Client: The target is a general stress protein from Thermoactinomyces, or possibly one domain of it.

Target sequence: MIENRGQLEEVLAGYDRLLLFKHSTRCPVSAQAFDEFQRFLKNTDADRRVPAAVVHVIEQREVSDAVSERFGIRHESPQVMWIKDGKVCWHTSHSNITAEKIGQAVSEPR

Starting 80-residue minibinder: SVIIKLIRKEKRKDSTLAYWKLKDGSEAILEITKNYVFAKYLKNGKERFILALPEPPKGMSDEEIAKLFDRPIKIFVRNQ

Backbone model:
Amino acid sequence: MIENRGQLEEVLAGYDRLLLFKHSTRCPVSAQAFDEFQRFLKNTDADRRVPAAVVHVIEQREVSDAVSERFGIRHESPQVMWIKDGKVCWHTSHSNITAEKIGQAVSEPR
Amino acid sequence: SVIIKLIRKEKRKDSTLAYWKLKDGSEAILEITKNYVFAKYLKNGKERFILALPEPPKGMSDEEIAKLFDRPIKIFVRNQ
């Protein structure tokens, strides 16, 4: 547990901005949300392109649990988080995950 | 470095796939596109995780591009 948290902190320290997606490959709702996430990445202008990571919630359970513990945000799958300087500035889940909402979140000043 | 050997490259219409061998015997497939480099990490044929980094500066070699993923690979692959 502490080691997994330490590894999460290393990732957060290495990327001052990170778009994190929790994905379940066995869930149709997650597949639809993942298509939206990819649509955002494919169509984002150069000045809004940010590092992004996908955590597979079944295969990487320890990392997924560490994310929920670190930020005090209830685990959902699918779930997307916009993280700046180690803080979650925005998150949403399930059918609320759209390319448009992700684009709005990453475009917010701060 | 955990990425040690380029196995092969495949051209596609809008991307190039670069297959890399990792130090622990697993593989990374880097899909180099216009906007992002996508890295899919596999162990025993199973996808472990995907990382997408914005397109690298012009002129980077295959090895330089792969090195952008060394640190994330150490973090995520070790948690298995």

What is the site like?

Consultant: It spans a target strand around A52 to V54, the loop before it, and neighboring helices bearing Q7, V11 and L41. The binder's fifth strand pairs with that strand, while its helix lies against the target's first helix. Every structure and outcome here is computed, with no experimental check.

Client: In the starting binder, E55 forms a salt bridge with target R49, and R71 grazes target G14. Is E55Q/R71V bad news for binding?

Consultant: Neither good nor bad, by the prediction. Q55 has no stable contact and V71 only brushes target E10. Binder N35 loses a hydrogen bond to target K42, while binder R78 gains a salt bridge with target E3, perhaps compensating. The start remains the running best.

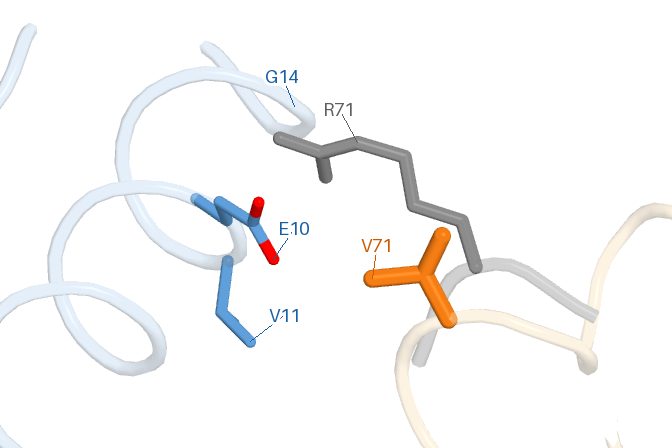
R71V near target E10, V11 and G14, with the old side chain gray, the new one orange and target residues blue. Throughout, dashed lines are the polar contacts of just the one model drawn; the text goes by what most predictions agree on, which may be fewer bonds.

Client: Binder Y36 rests against target L41, R49 and V50, and hydrogen-bonds to the V50 backbone. Rate Y36V as positive, negative or null for affinity.

Consultant: Negative, the prediction says, and no reliable bound arrangement emerges. Valine probably lacks the reach to cover that patch, and its side chain cannot hydrogen-bond. Y36 stays.

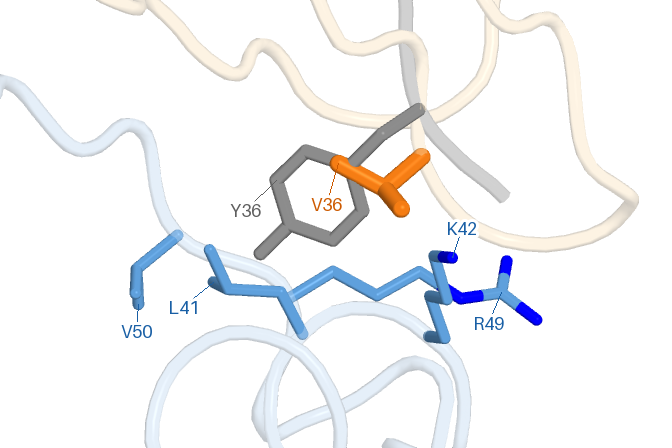
Y36V beside target L41, K42, R49 and V50.

Client: Binder L51 sits against target A53, and R71 skims target G14. After L51E/R71K, how well does it bind?

Consultant: Far less well, as modelled, with no trustworthy placement on the target. A charge against nonpolar A53 seems a likelier culprit than the conservative lysine, but the mutations are not separated. Both are dropped.

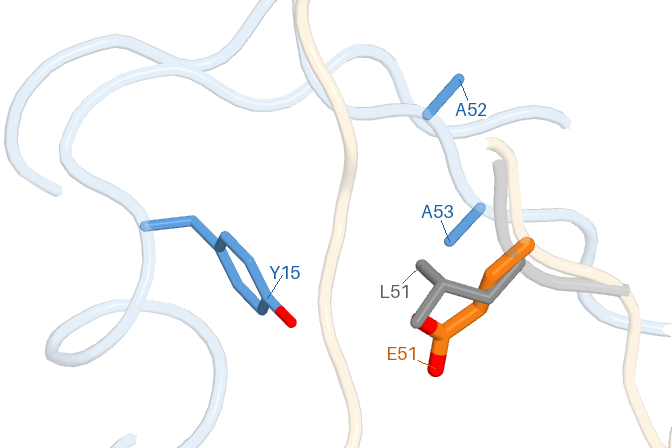
L51E, laid onto the earlier design's pose, near target Y15, A52 and A53.

Client: Binder F49 grazes target V54 and H56, I50 packs and pairs backbones with V54, and L51 meets A53. Does F49L/I50W/L51F make the binder stickier?

Consultant: Yes, it is predicted to be stickier, and becomes the running best. L49 makes no lasting contact here. W50 keeps the pairing and lies against target F34, F37, L41, A52 and V54, while F51 covers target Y15, L18 and A53. Burying more nonpolar surface plausibly helps, though no single mutation can take the credit.

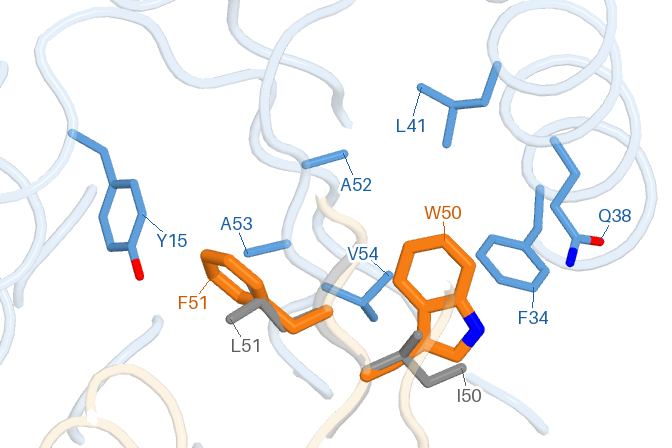
I50W and L51F among target Y15, F34, L41, A53 and V54.

Client: Binder W50 now covers that patch around target F34 and L41. Is W50Q bad news for binding?

Consultant: Yes, it is predicted to be bad news. Q50 keeps its pairing and packing with target V54 but leaves the rest of the patch, and binder E47 loses a hydrogen bond to target H56. A polar amide probably suits these greasy surroundings poorly. The running best keeps W50.

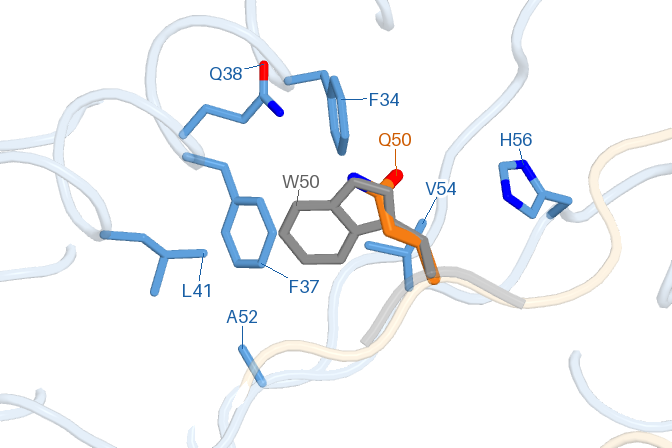
W50Q facing target F34, F37, L41 and V54.

Client: The binder's terminal Q80 only brushes target Q60. How would you rate Q80S for affinity?

Consultant: Null, going by the prediction. S80 finds no regular partner, and there was apparently little to lose. The mutation is not kept.

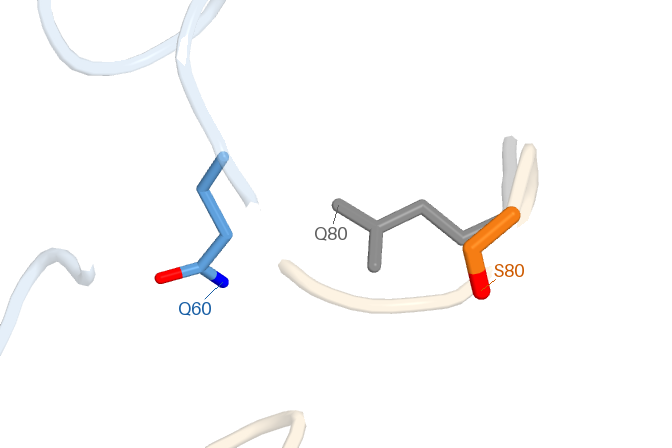
Q80S near target Q60.

Client: Binder P54 nestles against target R49, V50 and P51. How well does the design bind after P54L?

Consultant: Far less well is the expectation, with no convincing bound structure. Leucine is also nonpolar, so proline's compact ring and constrained backbone are probably what fit this loop. P54 stays.

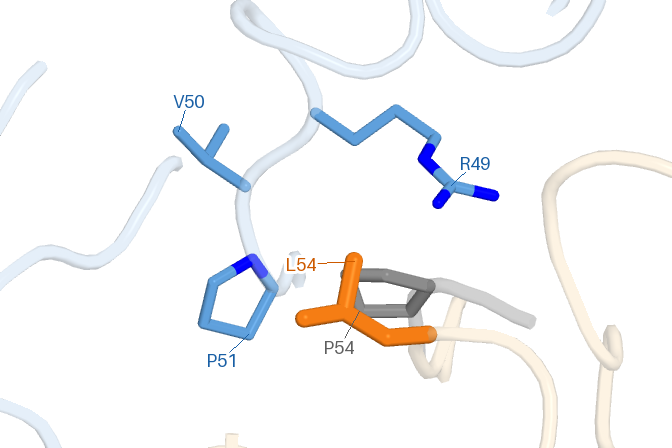
P54L against target R49, V50 and P51.

Client: In the running best, N79 lightly touches target E3 and Q7. Does N79K make it stickier?

Consultant: No, about equally sticky in the prediction. K79 forms no persistent contact despite the nearby glutamate, though binder L53 gains packing against target Y15. A nearby opposite charge does not guarantee a salt bridge. The running best stands.

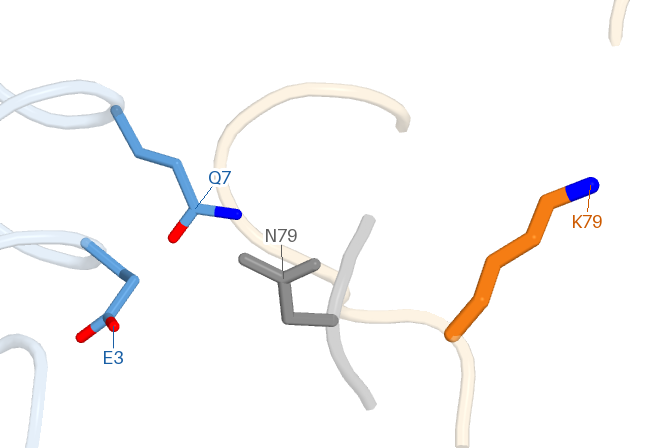
N79K near target E3 and Q7.

Client: Binder Y36 holds target L41, R49 and V50, L68 grazes target Y15, and I75 lies on target Q7, E10 and V11. Is Y36R/L68V/I75L bad news?

Consultant: Yes, predicted binding weakens, so the set is dropped. R36 keeps target L41 and the hydrogen bond to V50, but loses the packing on R49 and V50. V68 has no stable contact, L75 only skims target E10, and binder L53 leaves target P51. Arginine may sit poorly near the target's positive R49, but the blame cannot be assigned.

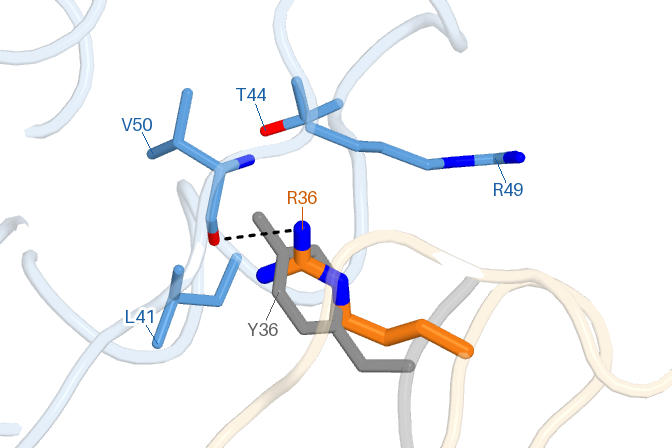
Y36R beside target L41, R49 and V50.

Client: Binder F51 covers target Y15, L18 and A53, and I75 meets target Q7, E10 and V11. Is F51Q/I75Y positive, negative or null for affinity?

Consultant: Strongly negative, as computed, and no dependable complex forms. Both designs with a polar residue at binder position 51 fare badly, suggesting it needs a hydrophobe. Each carries another mutation, however, and tyrosine could crowd the target helix. Neither mutation is kept.

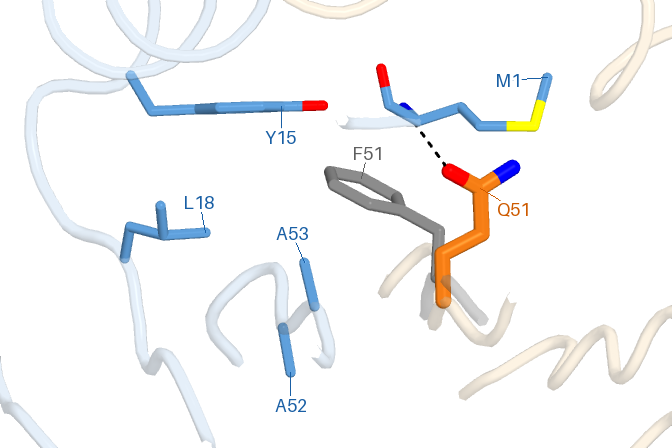
F51Q near target Y15, L18, A52 and A53.

Client: P72, in the binder's helix, just reaches target Y15. After P72K, how well does it bind?

Consultant: Less well, the model predicts. K72 still grazes Y15, so the local contact does not explain it. Binder R48 loses a backbone hydrogen bond to target Q60, and binder I75 loses target Q7, so proline may help position the helix. P72 stays.

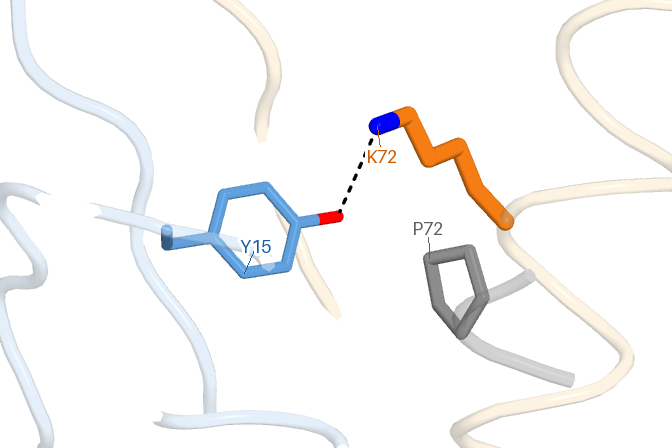
P72K beside target Y15.

Client: Binder I75 rests on target Q7, E10 and V11. Does I75L alone make the binder stickier?

Consultant: Yes, stickier by the prediction, and this is the new running best. L75 keeps target Q7 and V11, gives up E10 and reaches L8 and V63. Leucine branches farther from the backbone, which probably lets it settle among these nonpolar residues. That points to Y36R or L68V, or the combination, behind the earlier loss.

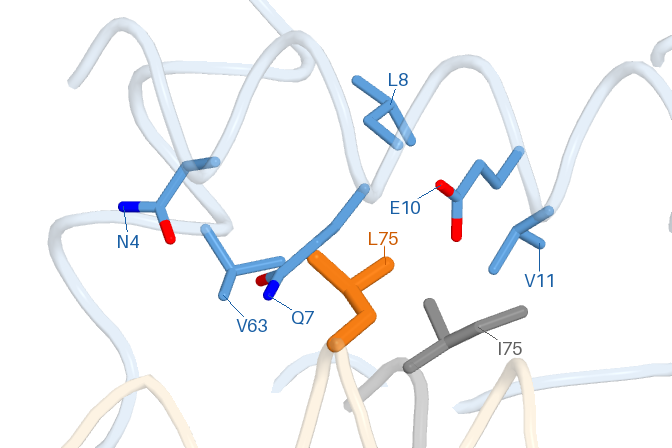
I75L among target Q7, L8, E10, V11 and V63.

Client: Binder A52 pairs backbones with the target's own A52. Is A52Y bad news for binding?

Consultant: Yes, very bad news for predicted binding. Y52 keeps the pairing and packs against target L41 and A52, and binder R48 gains target E59. But binder Y36 loses L41, R49 and its hydrogen bond to V50. The new ring seems to displace a more valuable neighbor, so alanine stays.

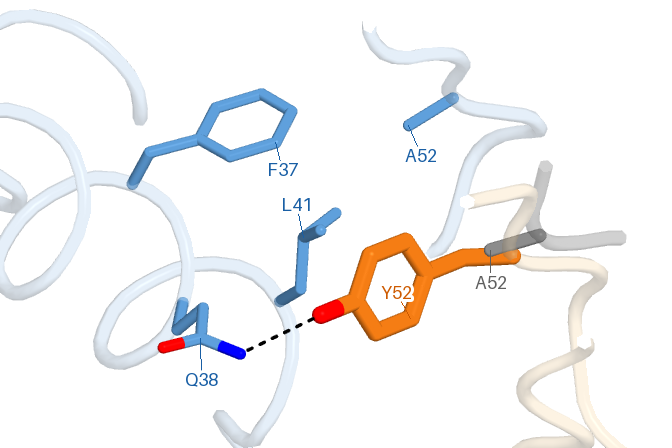
A52Y near target F37, Q38, L41 and A52.

Client: Binder W50 contacts target F34, F37, L41 and A52 through V54, while K74 brushes target Q7. Rate W50I/K74R for affinity.

Consultant: Strongly positive in the prediction, making it the running best. I50 retains only the backbone pairing with target V54, and R74 forms a salt bridge with target E10. Binder R48 trades its bond to target Q60 for packing on H56 and E59 and a salt bridge with E59. Binder E47 loses target H56, and binder F76 loses target A53.

The salt bridges may drive the gain, or isoleucine may seat the strand better; the mutations are not separated. Tryptophan's broad coverage is evidently dispensable, so glutamine's problem may be polarity or weaker strand preference rather than size.

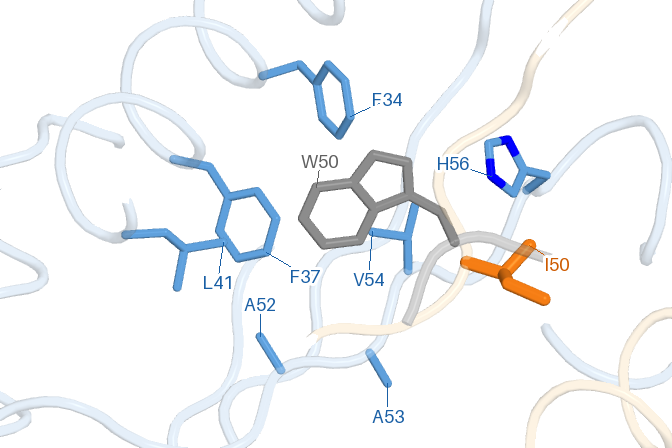
W50I facing target F34, F37, L41, A52 and V54.

Client: Binder L49 now touches target F34 and V54, and its backbone hydrogen-bonds to target H56. How well does the design bind after L49Y?

Consultant: Far less well, according to the model. Y49 keeps F34 and the hydrogen bond but loses V54, and binder R48 no longer packs on target E59. The larger ring may unsettle this end of the strand, though such modest contact changes hardly explain the size of the drop. L49 stays.

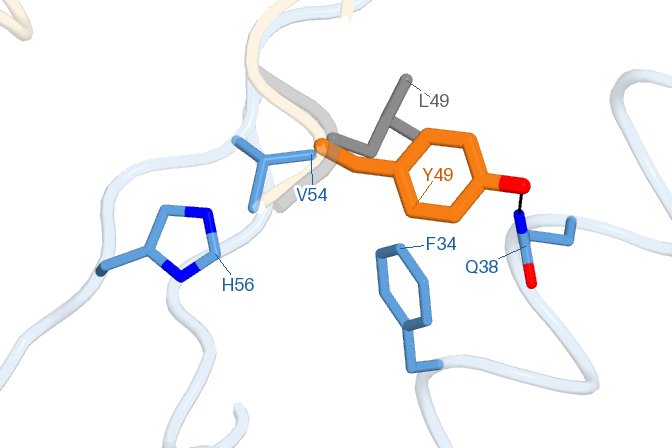
L49Y near target F34, Q38, V54 and H56.

Client: Binder L53 lies on target Y15 and P51, P54 on target R49, V50 and P51, and R78 on target Q7. Does L53A/P54K/R78L make it stickier?

Consultant: No, it is predicted to be far less sticky, with no credible docked position. Alanine removes nonpolar bulk, and lysine puts a positive charge near target R49. Losing proline could suffice, given P54L, but the individual shares are unknown. All are dropped.

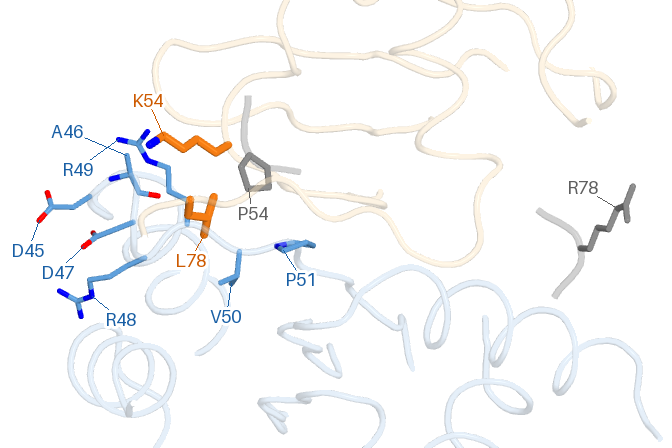
P54K and R78L, laid onto the earlier design's pose, with target D45 through P51 drawn.

Client: Which design is best overall?

Consultant: The one carrying F49L/L51F/K74R/I75L, with position 50 back at isoleucine. Its predicted binding is far better than the start's, and its interface is modelled confidently.

Final sequence: SVIIKLIRKEKRKDSTLAYWKLKDGSEAILEITKNYVFAKYLKNGKERLIFALPEPPKGMSDEEIAKLFDRPIRLFVRNQ

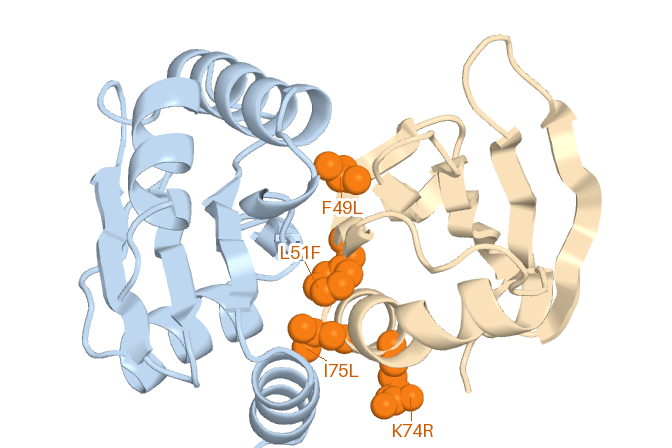
The final complex, with the target pale blue, the binder pale orange and side chains that differ from the start as orange spheres.

Client: What does this target want from a binder?

Consultant: The predictions favor a strand whose positions 50 and 52 pair backbones with target V54 and A52, flanked by well-fitted nonpolar side chains. That means leucine at binder 49, isoleucine at 50, a hydrophobe such as phenylalanine at 51 and a small residue at 52. Binder L53, P54 and Y36 together hold the target's R49 to P51 loop.

On the binder's helix, they favor proline at 72 and leucine at 75, facing target L8, V11 and V63. Binder R48 and R74 meet target E59 and E10 in the best design, although neither salt bridge is tested alone. The binder's last two positions appear tolerant.

They disfavor polar residues at binder 50 and probably 51, tyrosine at 49 or 52, and replacing Y36 or P54. Extra contacts appear to help only when they leave the neighboring ones in place.